The starting design is a 94-residue minibinder that lays its first strand alongside a strand of its target, a UspA domain-containing protein from Betaproteobacteria.

Target sequence: MLNILIPVDGSSHALLAVHHAVRLVHTGLRARFVLANVQETATLYELVVAHDPAVLERVNESAGLDLMRPALALLEAAGLQVVQEVATGDPAHTLIDVVERQGCDAVIMAAGSGGGLRAAVLGSVAQHMVDHSPVPVTVVREPVSLAEE

Starting binder sequence: MSDDELLYDRLISWRFDDDTHLYIDVEEYASGAVRLTLRLRVGDEVREVVVDNDDLEPGVEKSVAVELPDERVEVRFLLVGNVIIQLPGPERRR

Predicted starting complex, target first:
């Protein structure tokens, strides 16, 4: 059984990756999924206001879980095994750490919101994953062929 | 001639090491047609192979050879319906 990472950044584009994963399972892929959201490192202001790193960690985890809720709902409705992880750090670097820590066999992710109309512009996180991931990465993009008339 | 609508577009990226990287652009059309564009980078060399639906046989493992100056790299994959499941990565033969 494969273990597949699906990063979720809160954009509507992240659901493209989830829909693709569901299609793969419907064609016979046997996999479980890791949904991951990467929260930004706390600012100095947030550290001062909170006074307690544990409180800030809970806030970040709650925010990440909220962002992942639509993706989770889709995967669970399809009857799939899903594990969630909220991590903190730079998304590009941190997602590779998640791949290694969770023992993922592959990544399915969406192109960034600025994904190109005519070009394979992936966004910085997807490009970093393409360039550095130790496992195969599938980047789901919006079609561009309809722009030619 | 055809106004076939592109339904799905994705990039599959597989880095084997610092010098060897396979990219597969997958396009699925409303007609059921699938087009694969394989780009294999070895060092500074990049080679491209296009595979059209007429060359794909559902349920049968496909092997595509990419010829480089000093080696031949074989990429194997399986088409299931109109969805591609990547099987063994590139196999280098010298």
């Amino acid at each position: 059984m494969l273990n597949i990472l699906i990063p979720v950044d809160g954009s509507s584009h992240a659901l493209l990756a989830v829909h693709h994963a569901v299609r793969l399972v419907h064609t016979g892929l046997r996999a479980r999924f890791v949904l991951a959201n990467v929260q930004e490192t706390a600012t100095l202001y947030e550290l001062v206001v909170a006074h307690d790193p544990a409180v800030l960690e809970r806030v970040n985890e709650s925010a990440g879980l909220d962002l992942m809720r639509p993706a989770l709902a889709l995967l669970e409705a399809a009857g799939l095994q899903v594990v969630q992880e909220v991590a903190t750090g730079d998304p590009a670097h941190t997602l590779i750490d998640v791949v290694e820590r969770q023992g993922c066999d592959a990544v399915i992710m969406a192109a960034g919101s600025g994904g190109g109309l005519r070009a394979a512009v992936l966004g910085s996180v997807a490009q970093h994953m393409v360039d550095h991931s130790p496992v195969p990465v599938t980047v789901v993009r919006e079609p561009v062929s309809l722009a030619e008339e | 001639m055809s106004d076939d609508e592109l339904l799905y577009d994705r990039l599959i990226s597989w880095r084997f090491d610092d010098d060897t990287h396979l990219y597969i652009d997958v396009e699925e059309y409303a007609s059921g047609a699938v087009r694969l564009t394989l780009r294999l980078r070895v060092g500074d060399e990049v080679r491209e192979v296009v595979v059209d639906n007429d060359d794909l046989e559902p349920g049968v493992e496909k092997s595509v050879a990419v010829e480089l100056p000093d080696e031949r790299v074989e990429v194997r994959f399986l088409l299931v319906g109109n969805v591609i499941i990547q099987l063994p990565g590139p196999e280098r033969r010298r």

Binder residues Asp9, Leu11 and Ser13 form backbone hydrogen bonds with target Arg141, Val139 and Val137, respectively. On the binder's second strand, Asp25 and Glu28 make salt bridges with target Arg141 and Arg23. Binder Val80 and Val83 rest against a target helix at Thr27 and Leu24. All structures and binding effects here are computed, not measured, and may be mistaken.

## Variant 1: Leu11→Val

Claim: the Leu11→Val variant binds better than the starting design. Agree or disagree?

Prediction: Disagree; it binds worse. Valine keeps the backbone bond to target Val139 and adds packing there, while binder Tyr8 meets target Pro143. These added contacts do not explain the loss.

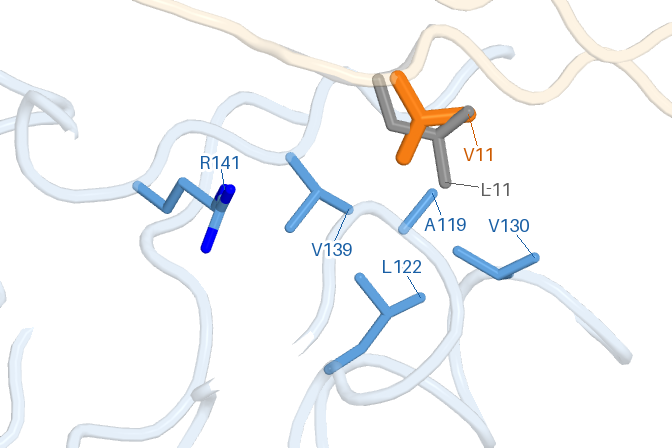
Leu11→Val near target Val130 and Val139, with the old side chain gray, the new one orange and target residues blue. The close-ups each come from a single predicted structure, whose polar contacts are dashed; only those that persist from model to model count as bonds in the text.

## Variant 2: Trp14→Met

If the running best acquires Trp14→Met, which way does binding move?

Prediction: Probably nowhere. Methionine lies against target Pro136 as tryptophan does, suggesting that this contact does not require a large ring.

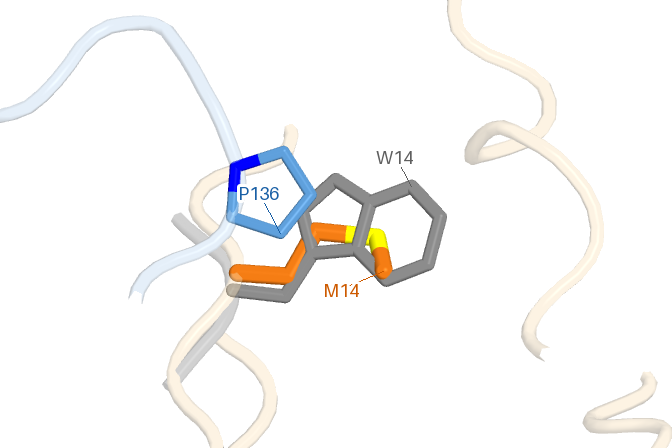
Trp14→Met beside target Pro136.

## Variant 3: Leu11→Arg/Glu27→Phe

Gain, loss or no change from Leu11→Arg/Glu27→Phe?

Prediction: A large loss. Beforehand, binder Leu11 pairs with target Val139 and binder Glu27 has no stable partner on the target. Afterwards, the binder cannot be placed reliably, and neither edit can be blamed alone.

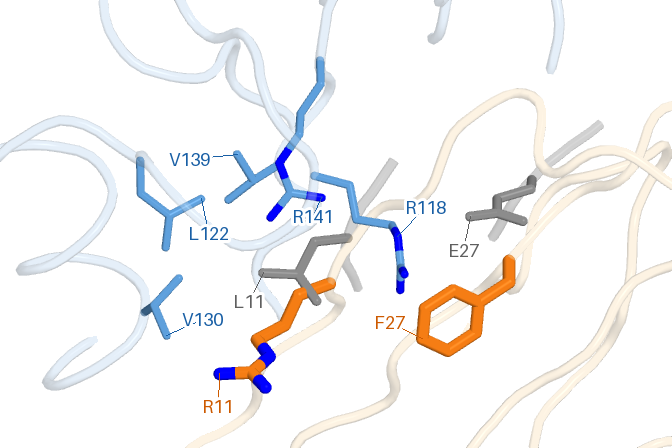
Leu11→Arg/Glu27→Phe with target Arg118, Leu122, Val139 and Arg141.

## Variant 4: Arg10→Glu

Tighter or looser binding after Arg10→Glu?

Prediction: Neither, really. Binder Arg10 touches target His20 and Thr138 but sits near the positive target Arg23. Glutamate removes that repulsion, keeps both contacts, hydrogen-bonds to His20 and reaches target Val140. The contacts look better, so the flat result is unexplained.

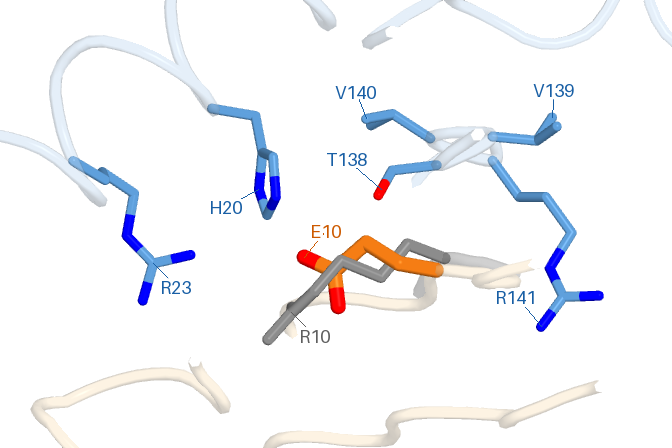
Arg10→Glu among target His20, Arg23, Thr138 and Val140.

## Variant 5: Arg10→Phe/Glu28→Arg

Is Arg10→Phe/Glu28→Arg harmful or helpful?

Prediction: Harmful, apparently. Phenylalanine retains contact with target His20 and Thr138 and adds Val140, but binder position 28 loses its salt bridge to target Arg23. That loss may outweigh the new packing, though the edits are not separated.

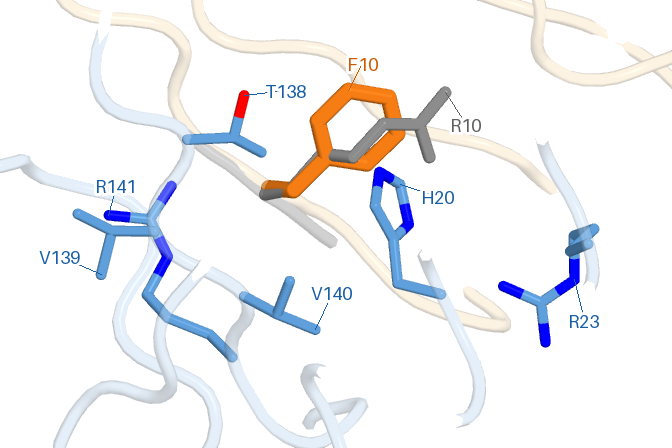
Arg10→Phe with target His20, Thr138 and Val140.

## Variant 6: Tyr8→Asn/Ser13→Asn

What happens to binding with Tyr8→Asn/Ser13→Asn?

Prediction: It gets much weaker, with no dependable bound arrangement. In the running best, Tyr8 only grazes target Arg23, whereas Ser13 hydrogen-bonds to the backbone at target Val130 and Val137. The serine edit therefore seems the likelier cause, but is not isolated.

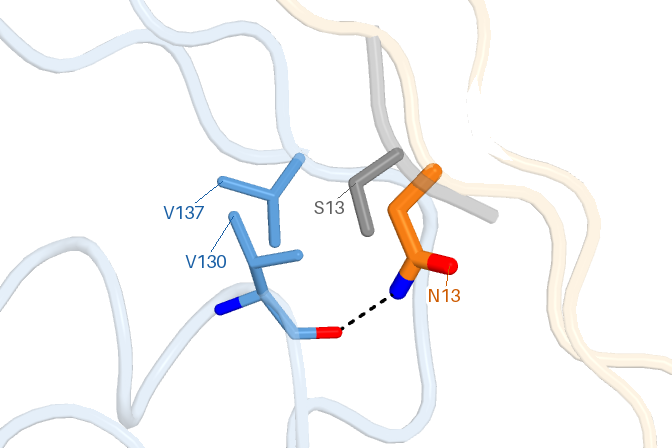
Ser13→Asn beside target Val130 and Val137.

## Variant 7: Ser13→Ile

Claim: the Ser13→Ile variant binds better than the running best. Agree or disagree?

Prediction: Disagree; it binds far worse, and its position on the target becomes uncertain. Isoleucine lacks the hydroxyl that bonds to target Val130, and its branched bulk may crowd the strand pairing at target Val137.

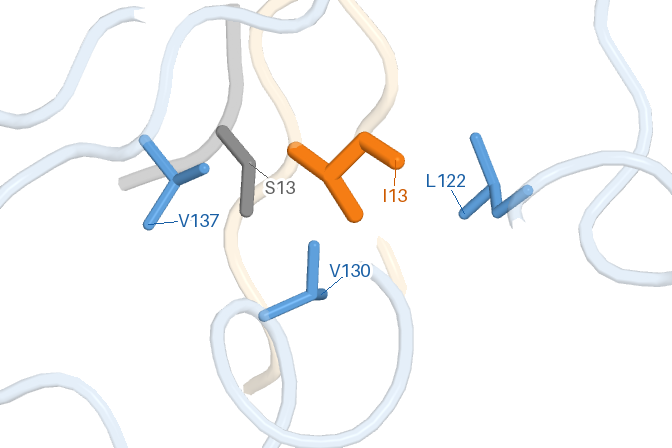
Ser13→Ile with target Leu122, Val130 and Val137.

## Variant 8: Tyr23→Phe

Suppose the running best takes on Tyr23→Phe. Where does binding go?

Prediction: It most likely stays flat. Either ring only brushes target Val130, so the hydroxyl appears to contribute little.

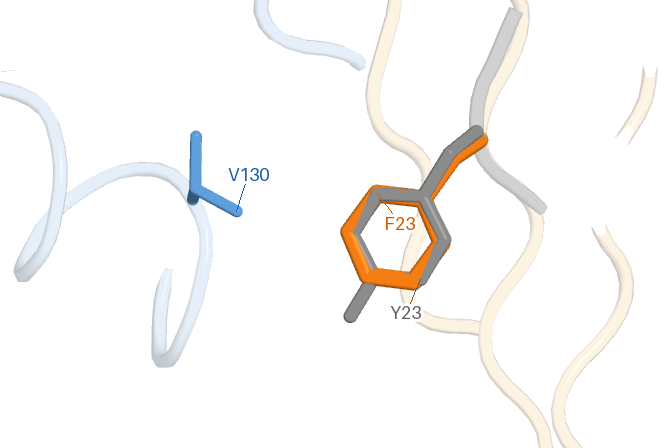
Tyr23→Phe near target Val130.

## Variant 9: Leu7→Pro/Asp9→Arg

Does Leu7→Pro/Asp9→Arg bring a gain, a loss or no change?

Prediction: Loss. Binder position 9 keeps its backbone bond to target Arg141, but the salt bridge gives way to two neighboring positive charges. Proline, a poor strand former, gives up leucine's faint contact with target Pro143. Either edit could be responsible.

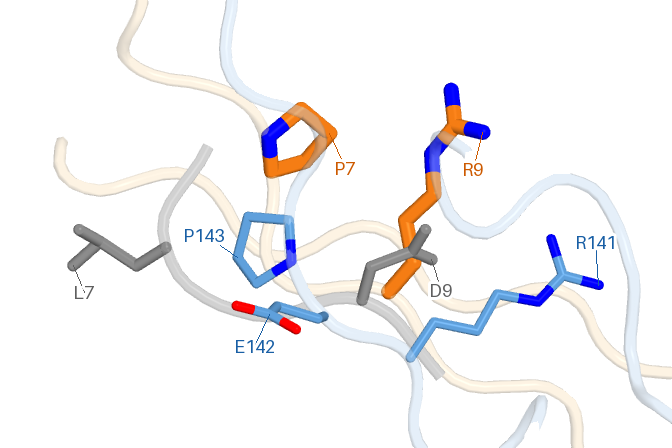
Leu7→Pro/Asp9→Arg along target Arg141, Glu142 and Pro143.

## Variant 10: Ser13→Asp

Is binding tighter or looser after Ser13→Asp?

Prediction: Far looser, with no reliable placement of the binder. Serine's hydroxyl can donate a hydrogen bond to the backbone of target Val130, which charged aspartate cannot. Every replacement so far is also larger than serine, so space may be limiting.

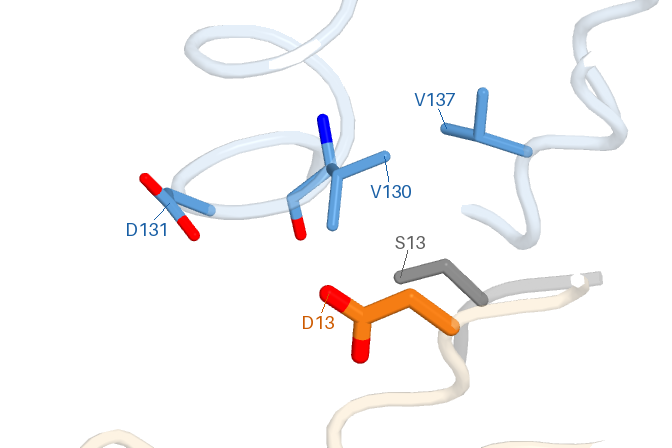
Ser13→Asp overlaid on the earlier design's pose, with target Val130, Asp131 and Val137.

## Variant 11: Arg10→Tyr

Does Arg10→Tyr harm or help?

Prediction: It helps, apparently. Tyrosine covers target His20, Thr138 and now Val140, and removes the positive charge near target Arg23, although binder Ile12 loses contact with Thr138. Glutamate reaches the same residues without a gain, so the ring may matter; phenylalanine's result is clouded by its companion edit. Tyr10 is carried forward in the new running best.

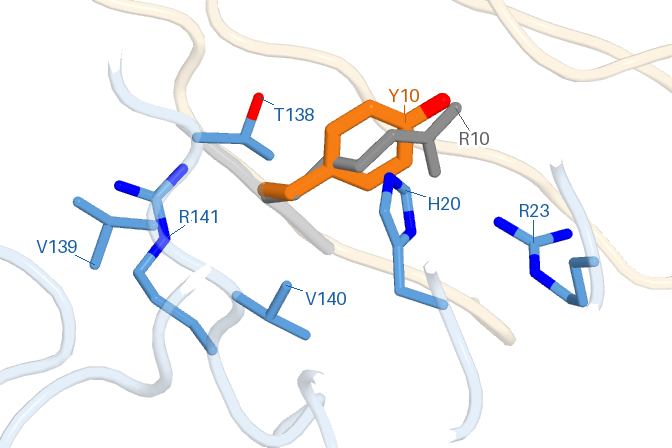
Arg10→Tyr among target His20, Arg23, Thr138 and Val140.

## Variant 12: Trp14→Met/Val83→Ser

What happens to binding if we go with Trp14→Met/Val83→Ser?

Prediction: It is roughly unchanged. Methionine again preserves the contact with target Pro136. Binder position 83 trades packing against target Leu24 for a hydrogen bond to target Arg23, perhaps an even exchange.

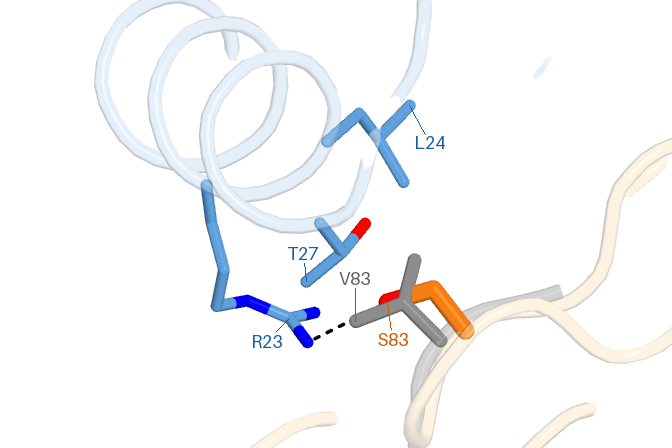
Val83→Ser beside target Arg23, Leu24 and Thr27.

## Variant 13: Leu11→Arg

Claim: Leu11→Arg improves on the running best. Agree or disagree?

Prediction: Disagree; it binds worse. The backbone bond to target Val139 survives, but target Arg141 loses its backbone bond and packing with binder Asp9, and its salt bridge with binder Asp25. The new charge may displace Arg141. Since valine also fares worse, leucine's shape probably matters too.

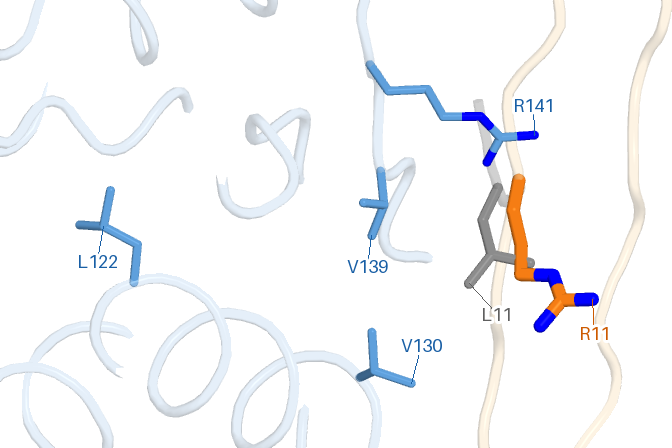
Leu11→Arg with target Leu122, Val130, Val139 and Arg141.

## Variant 14: Trp14→Phe/Ile85→His

If the running best acquires Trp14→Phe/Ile85→His, which direction does binding take?

Prediction: Upward, most likely. Phenylalanine keeps the contact with target Pro136. Binder Ile85 has no lasting target contact, whereas histidine nestles against target Leu24, Thr27 and Leu29 and hydrogen-bonds to Thr27. Binder Arg15 also reaches target His132. The pair shares the credit, and both edits join the running best.

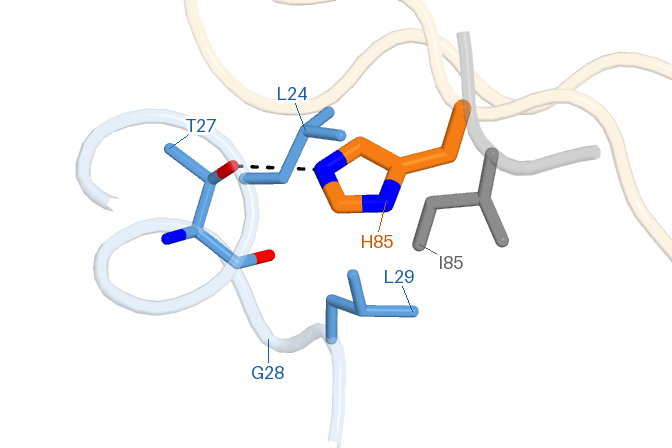
Ile85→His with target Leu24, Thr27, Gly28 and Leu29.

## Variant 15: His85→Phe

Gain, loss or no change from His85→Phe?

Prediction: Loss. Phenylalanine keeps none of histidine's contacts, and binder Val83 also parts from target Thr27. A ring alone seems insufficient; histidine's hydrogen bond to Thr27 probably anchors this end of the interface.

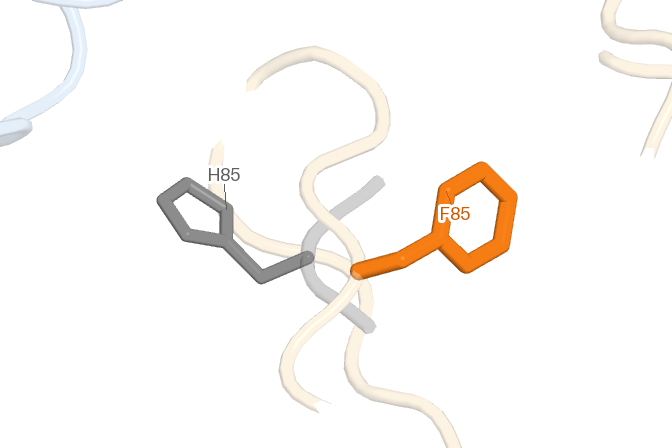
His85→Phe, with the old binder overlaid on the new pose.

## Variant 16: Ile84→Val

Tighter or looser binding after Ile84→Val?

Prediction: Tighter. Valine is one carbon smaller, and both residues merely skim target Leu24, so the contacts do not account for the gain. Val84 is carried into the running best.

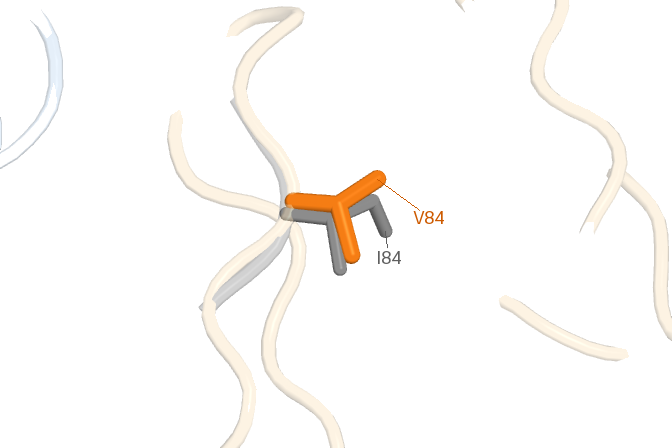
Ile84→Val on the binder.

## Variant 17: Tyr10→Arg/His85→Ile

Is Tyr10→Arg/His85→Ile harmful or helpful?

Prediction: Very harmful, apparently. Both edits restore starting residues. Arginine gains hydrogen bonds to target His20 and Arg141, but loses target Val140 and again puts positive charge near target Arg23. Isoleucine lets go of target Leu24 and Thr27. The result fits the earlier variants without showing how much each position contributes.

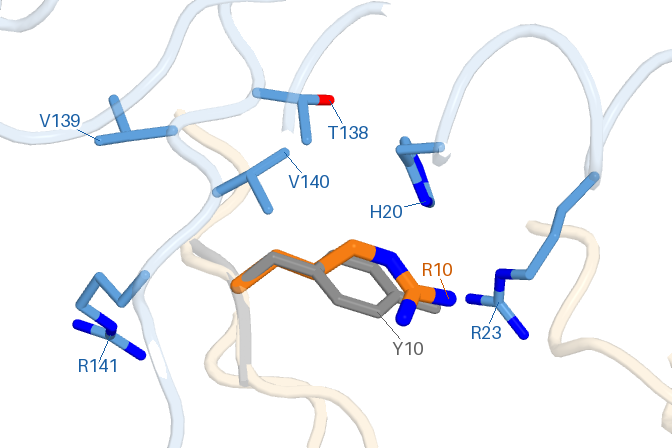
Tyr10→Arg among target His20, Arg23, Val140 and Arg141.

## The overall best

Variant 16, carrying Arg10→Tyr/Trp14→Phe/Ile84→Val/Ile85→His, is the overall best. It is predicted to bind far better than the start, with a confidently modelled interface.

Final binder sequence: MSDDELLYDYLISFRFDDDTHLYIDVEEYASGAVRLTLRLRVGDEVREVVVDNDDLEPGVEKSVAVELPDERVEVRFLLVGNVVHQLPGPERRR

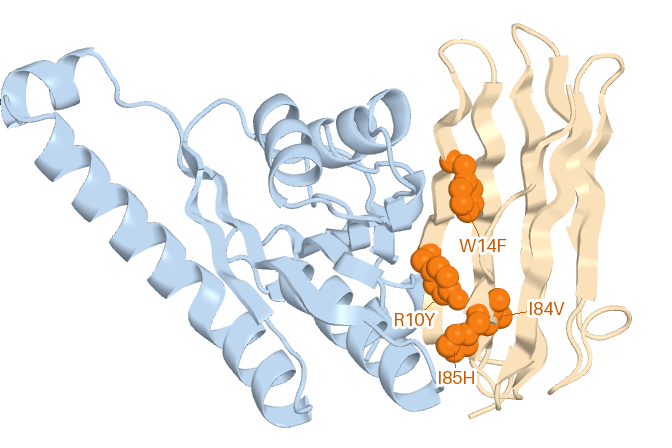
The final complex, with the target pale blue, the binder pale orange and side chains that differ from the start as orange spheres.

## What this target wants

The predictions favor a binder strand paired with target Val137, Val139 and Arg141, carrying a small serine at position 13, leucine at 11 and aspartate at 9. Acidic binder residues at 25 and 28 complement target Arg141 and Arg23.

They also favor tyrosine at binder position 10, across target His20, Thr138 and Val140, and histidine at 85, hydrogen-bonded to target Thr27. Valine is preferred to isoleucine at 84 for unclear reasons, while position 14 accepts several hydrophobic side chains against target Pro136.

On the binder, the predictions argue against enlarging Ser13, replacing Leu11 with valine or arginine, making position 85 purely hydrophobic, or placing positive charge near target Arg23 and Arg141.